A tyrosine on one helix of the target stood between a cluster of charged and polar side chains and a patch of methionine, phenylalanine and histidine, with loops flanking the site. The target was a DUF2262 domain-containing protein from Bacteroidota, possibly one domain of it, and the binder was a nanobody. All structures were models, and every stated effect on binding came from calculation rather than experiment.

Target sequence: MKKELANPPSNERDRELWMQHGAGYIIFENIRKYAIDRLPAEIDENLREAHLKTIDNTIYGMMMQMDGIFDPLENENYHLALQTTIVLYEDGEVIEELNTLDGDGMCMGFHGWMENDFGNDEIVNH

Starting nanobody, numbered sequentially rather than by an antibody scheme: QVQLQESGGGLVQAGGSLRLSCAASGSDFEEYIMGWYRQAPGKQREFVAISYKSFRKYAGSVKGRFTISRDNAKNTVYLQMNSLEPEDTAVYYCNVFYDLKSYWGQGTQVTVSA

Co-folded model of the target and the binder:
Amino acid sequence: MKKELANPPSNERDRELWMQHGAGYIIFENIRKYAIDRLPAEIDENLREAHLKTIDNTIYGMMMQMDGIFDPLENENYHLALQTTIVLYEDGEVIEELNTLDGDGMCMGFHGWMENDFGNDEIVNH
Amino acid sequence: QVQLQESGGGLVQAGGSLRLSCAASGSDFEEYIMGWYRQAPGKQREFVAISYKSFRKYAGSVKGRFTISRDNAKNTVYLQMNSLEPEDTAVYYCNVFYDLKSYWGQGTQVTVSA
């Protein structure tokens, strides 16, 4: 079934939280789901749990990177950074941007997303 | 399993200060990602501050007023809250993320009167 984005909340702070939960939804529905779908259908329960833990540790490490937790990759003169921005478009135009370094924490959001909690405002219509 | 014990909440006048404490059980405290959230009546639970080793991050609404710190010897994280405003009134929750699991304290009430 195709997923359709719900309309953004009108309140600015609620919309900021909604965008961060929306980023979590995208990651879980695409990246996490893809990884889980690669597991063999007839897999031992213990091995499946080990693979799920590996998948989720990998995604969590990505969340830590997006939050800026890891030490920078740098020398005396140069700094290489990987940055992530959540972008909201209205009719093809950018109307809001949120750099994950400036948000509430992708790591903190991860806890809820693992329990299918994407905040108070719906991400998708059903 | 990580168990959390919060303390330090209370009633304070605007402009005042409070210090919250959260003691965590376990032998791997240095690897805990620890933070503070708050929830006011009728609002969503919101991020306040997070610490992991030397890393610290704050919500925009509390930057410059609140400071999170850790004491590894006591397995404790602190939230120093200065220049308190009535909008800071909420239940404050300590949180630990460790080994892909999240642990929450019971919460401590902070009330800031005008």

Initially, the binder's CDR3 lay against the target's Tyr60, Phe110 and His111 and reached Lys53. CDR2 covered the loop around target Ile69, while framework residues met Arg13, Leu17, Asp104 and Met108. Each candidate was made from the running best and compared with it.

With tyrosine in place of the binder's Phe55, in CDR2, the first candidate tied with the start in silico. Phenylalanine had rested on target Gly68 and Ile69. Tyrosine kept Ile69 and exchanged the Gly68 contact for a hydrogen bond to the Asp67 backbone, apparently an even trade. It was not kept.

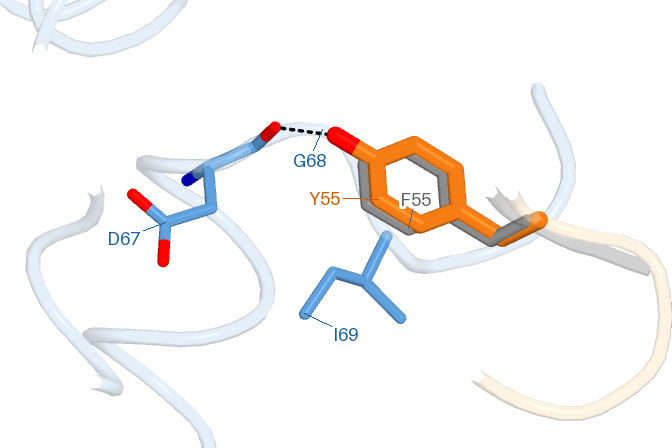
Tyrosine (orange) in place of binder Phe55 (gray), with target Asp67, Gly68 and Ile69 (blue). Only one of the repeated predictions is pictured each time, with dashes for its possible hydrogen bonds; the description keeps to bonds found in a majority of the models.

Valine in place of Ile33, in CDR1, also left the computed ranking about level. Both branched side chains touched target Tyr60, so the extra carbon of isoleucine seemed dispensable. New framework contacts with target Met108 brought no net benefit, and isoleucine stayed.

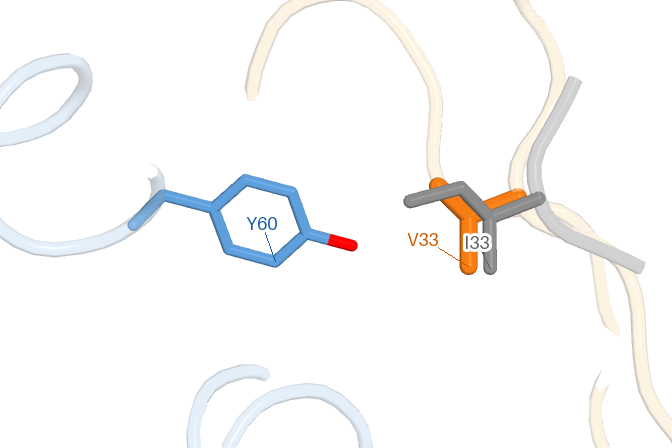
Valine in place of binder Ile33, beside target Tyr60.

A candidate with tyrosine in place of Lys57, in CDR2, and tryptophan in place of Phe97, in CDR3, underperformed severely in silico. Lysine had hydrogen-bonded to the backbone of target Gly103, and phenylalanine had lain against Tyr60, Phe110 and His111. The variant could not be placed reliably on the target. Added bulk was a possible cause, but neither replacement could be blamed individually, and both were dropped.

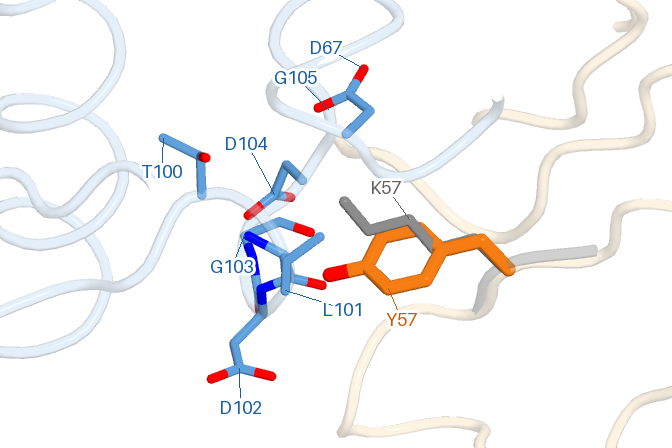
Tyrosine in place of binder Lys57, with the variant laid onto the earlier pose near target Asp67 and Thr100 through Gly105.

Proline in place of Tyr52, in CDR2, underperformed in silico. The tyrosine had covered target Met64 and Ile69, whereas the proline variant yielded no trustworthy binding geometry. Proline restricts the backbone and lacks an amide hydrogen, so it may have distorted CDR2. Tyrosine was retained.

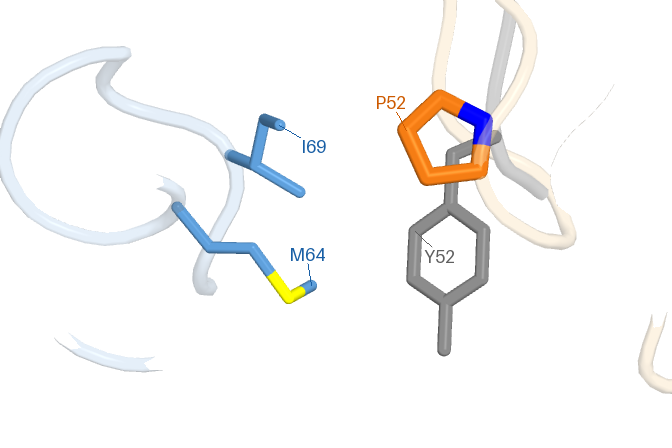
Proline in place of binder Tyr52, with target Met64 and Ile69.

Glutamine in place of Phe97 outperformed the start by a wide margin in silico. Where the ring had only pressed against target Tyr60, Phe110 and His111, glutamine hydrogen-bonded to Tyr60, His111 and the Met108 backbone, and fitted against Cys107, Met108 and His111. An amide can both donate and accept hydrogen bonds, which probably suited a pocket lined with polar groups. Although binder Glu46 lost its salt bridge to target Arg13, this candidate became the running best.

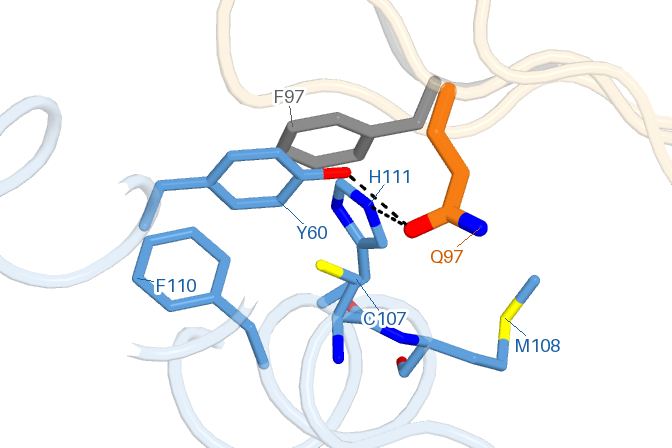
Glutamine in place of binder Phe97, among target Tyr60, Cys107, Met108, Phe110 and His111.

Aspartate in place of Gln97, together with tyrosine in place of Asp99, underperformed heavily in silico. The shorter aspartate still hydrogen-bonded to target Tyr60 and His111 but no longer reached Cys107 or Met108. Tyrosine, also in CDR3, gave up the salt bridge to target Lys53 and found no stable partner. Either loss, or a charge placed in the pocket, could have contributed. The pair was discarded.

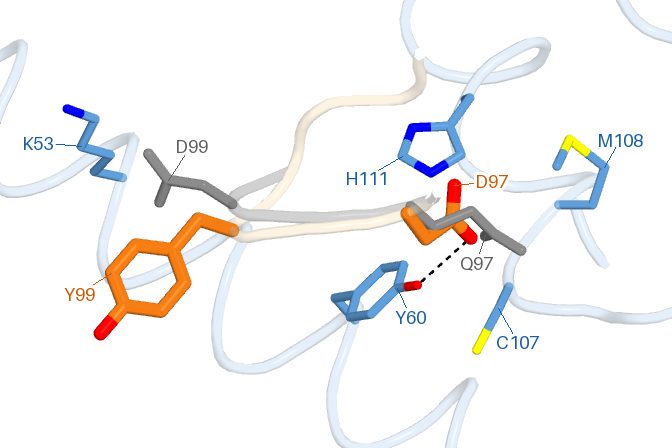
Aspartate in place of binder Gln97 and tyrosine in place of Asp99, with target Lys53, Tyr60, Cys107, Met108 and His111.

The candidate with threonine in place of Asn95, at the base of CDR3, underperformed in silico. Asparagine had leaned on target Met108, which threonine only grazed, and binder Trp104 lost that methionine too. Branching near the backbone may have disturbed the local fit, even though binder Ile50 gained contact with Met108. Asparagine remained.

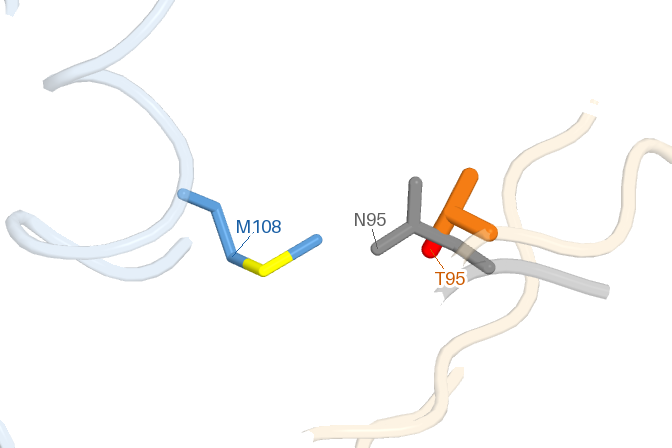
Threonine in place of binder Asn95, near target Met108.

Phenylalanine in place of Leu100, in CDR3, underperformed by a large margin in silico. Leucine had nestled among target Lys53, Asp56, Asn57, Tyr60 and Phe110. Phenylalanine kept these neighbors except Tyr60, and added a backbone hydrogen bond to His111. The contacts hardly explained so large a drop, though a flat ring may have fitted this hollow poorly. Leucine was kept.

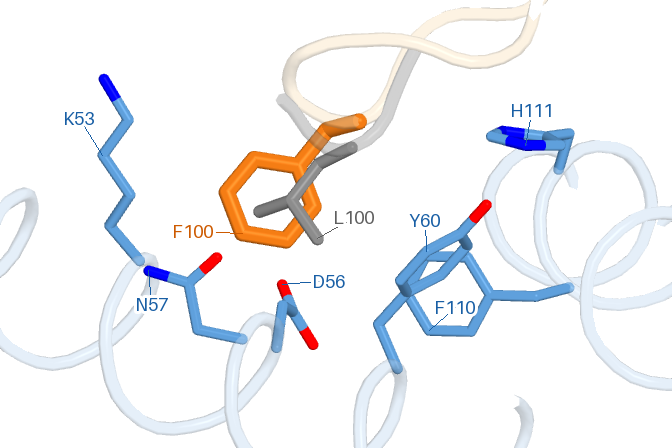
Phenylalanine in place of binder Leu100, with target Lys53, Asp56, Asn57, Tyr60, Phe110 and His111.

Valine in place of Met34, in CDR1, combined with leucine in place of Ser102, in CDR3, outperformed the running best in silico. Position 34 had no lasting target contact in either form. Serine had touched only target His111, while leucine also covered Met108, a natural partner for a hydrocarbon side chain. The framework gained backbone-mediated hydrogen bonds with target Asp104 and Arg13, while binder Asn95 lost its contact with Met108 and Gln97 its hydrogen bond there. Leucine's role was easier to see, but an indirect effect of valine could not be excluded. Both were carried forward.

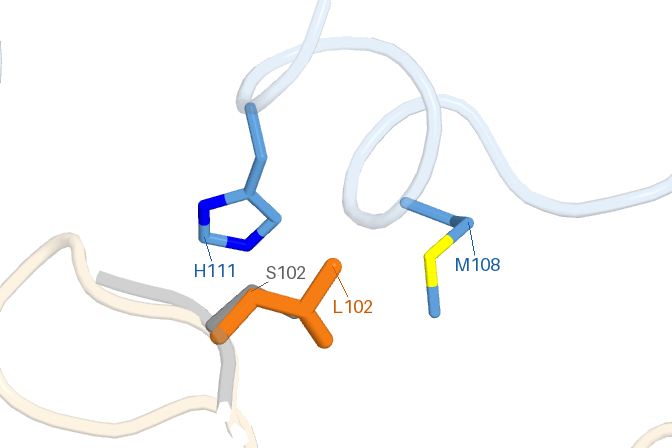
Leucine in place of binder Ser102, beside target Met108 and His111.

Serine in place of Tyr52 made no clear difference in silico. The ring's contacts with target Met64 and Ile69 gave way to a hydrogen bond to the Ile69 backbone, and binder Ser54 gained one to target Asp71. The ring thus seemed replaceable, supporting a backbone explanation for the proline result. The running best kept tyrosine.

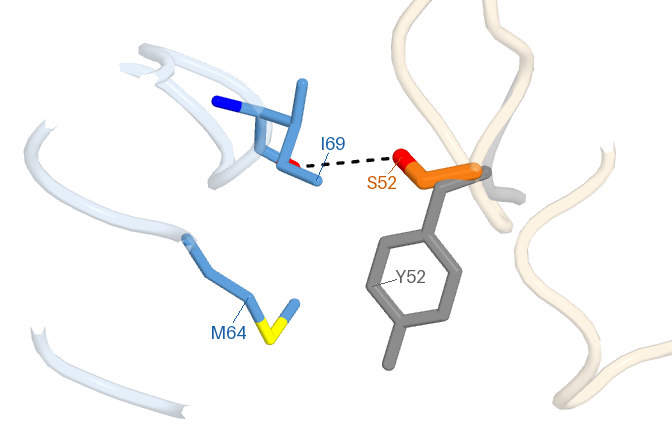
Serine in place of binder Tyr52, with target Met64 and Ile69.

With histidine in place of Gln97 and phenylalanine in place of Leu100, the candidate underperformed sharply in silico. Histidine preserved the hydrogen bonds to target Tyr60 and His111 but no longer nestled against them, and phenylalanine lost Tyr60 and Phe110. Since phenylalanine alone had already been costly, histidine's own effect remained uncertain. Neither was adopted.

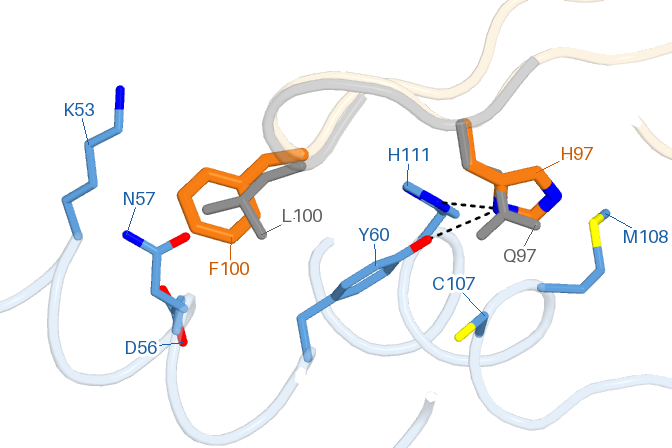
Histidine in place of binder Gln97 and phenylalanine in place of Leu100, with target Lys53, Asp56, Asn57, Tyr60, Cys107, Met108 and His111.

Glutamate in place of Gln97, paired with valine in place of Leu100, likewise underperformed greatly in silico. Glutamate has glutamine's shape but, when charged, cannot donate a hydrogen bond. It kept the bond to target Tyr60 while losing the one to His111 and the contacts with Cys107 and Met108. The smaller valine fell short of Lys53 and Tyr60, and some framework contacts disappeared. The blame could not be divided, and both were dropped.

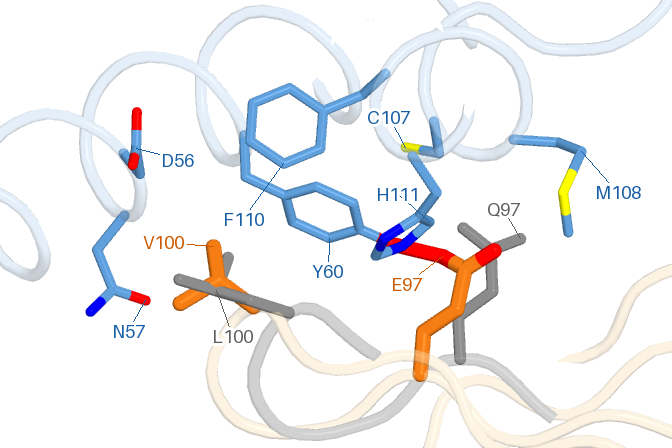
Glutamate in place of binder Gln97 and valine in place of Leu100, with target Asp56, Asn57, Tyr60, Cys107, Met108, Phe110 and His111.

Glutamate in place of Asp99 roughly matched the running best in silico. The longer acid lost the salt bridge to target Lys53 and made no other persistent contact. That bridge therefore appeared to contribute little, as is common for ion pairs open to water. Aspartate stayed.

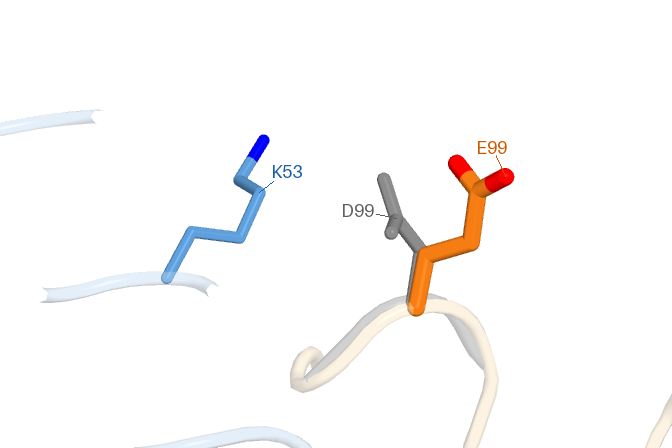
Glutamate in place of binder Asp99, near target Lys53.

Valine in place of Phe55 outperformed the running best in silico. Its contacts shifted from target Gly68 and Ile69 to Ile69, Phe70 and Asp71. Binder Ile33 also reached Ile69, Tyr52 reached Phe70, and Ser54 hydrogen-bonded to Asp71. A compact side chain probably let CDR2 settle closer to this loop than either aromatic ring had allowed. This candidate became the running best.

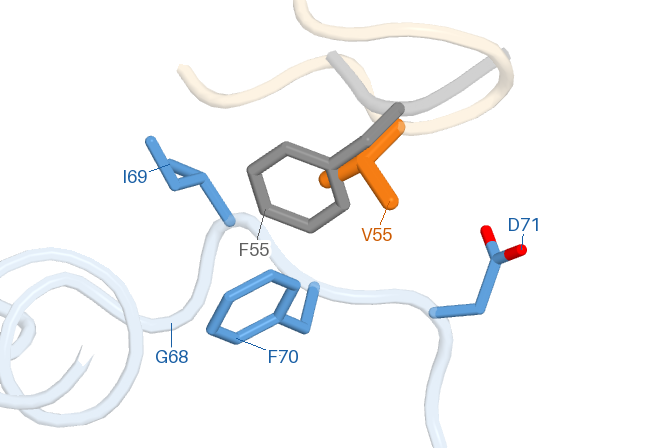
Valine in place of binder Phe55, along target Gly68, Ile69, Phe70 and Asp71.

Arginine in place of Leu100, with threonine in place of Leu102, underperformed in silico. Arginine kept most of leucine's neighbors and hydrogen-bonded to target Asn57, but lost Lys53, whose charge may have repelled it. Threonine held His111 but not Met108, and the framework's hydrogen bonds with target Asp104 and Arg13 vanished. Either replacement could have been responsible, and both leucines were retained.

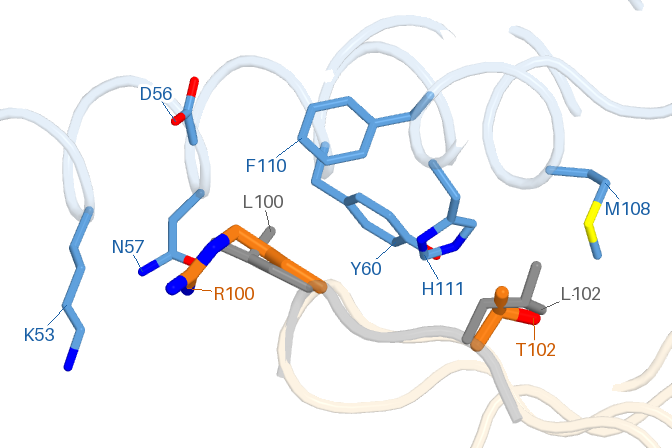
Arginine in place of binder Leu100 and threonine in place of Leu102, with target Lys53, Asp56, Asn57, Tyr60, Met108, Phe110 and His111.

Threonine in place of Ser54, in CDR2, drew level with the running best in silico. Both hydroxyl-bearing residues hydrogen-bonded to target Asp71, and the added methyl group seemed immaterial. Serine stayed.

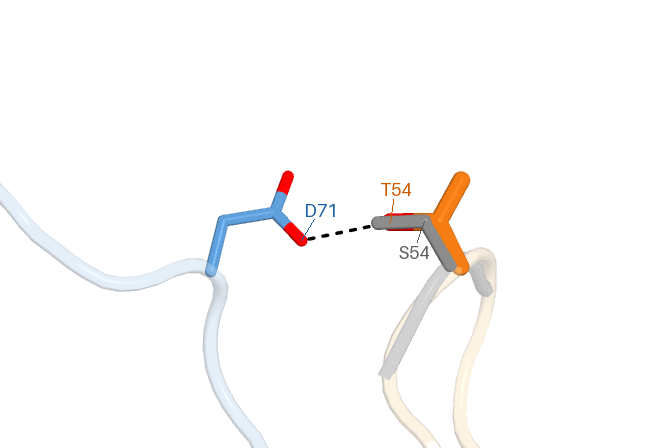
Threonine in place of binder Ser54, beside target Asp71.

The best design overall carried valine in place of Met34, valine in place of Phe55, glutamine in place of Phe97 and leucine in place of Ser102. It far outperformed the start in silico, and its interface was predicted with confidence.

Final nanobody: QVQLQESGGGLVQAGGSLRLSCAASGSDFEEYIVGWYRQAPGKQREFVAISYKSVRKYAGSVKGRFTISRDNAKNTVYLQMNSLEPEDTAVYYCNVQYDLKLYWGQGTQVTVSA

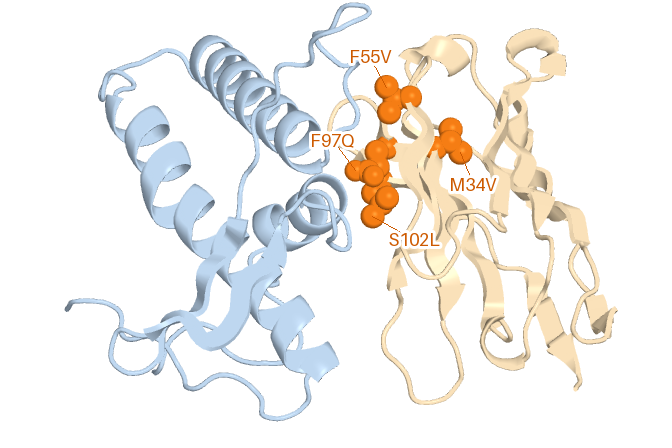
The final complex, with the target pale blue, the binder pale orange and the side chains that differ from the start as orange spheres.

Above all, the predictions favored a neutral amide at binder position 97, hydrogen-bonding to target Tyr60 and His111 while reaching Cys107 and Met108. They favored leucine at position 100, in the hollow between target Lys53, Tyr60 and Phe110, and asparagine over threonine at 95. Leucine at 102 suited target Met108 and His111, although its gain was shared with Val34. Along the target's Ile69 to Asp71 loop, they preferred compact valine at 55 and accepted serine or threonine at 54. Positions 33 and 52 allowed some latitude, and the salt bridge from 99 seemed optional. The choices to avoid were phenylalanine at 97 or 100 and proline at 52. Acids, histidine or tryptophan at 97, and valine or arginine at 100, were also suspect, though they underperformed only alongside other replacements.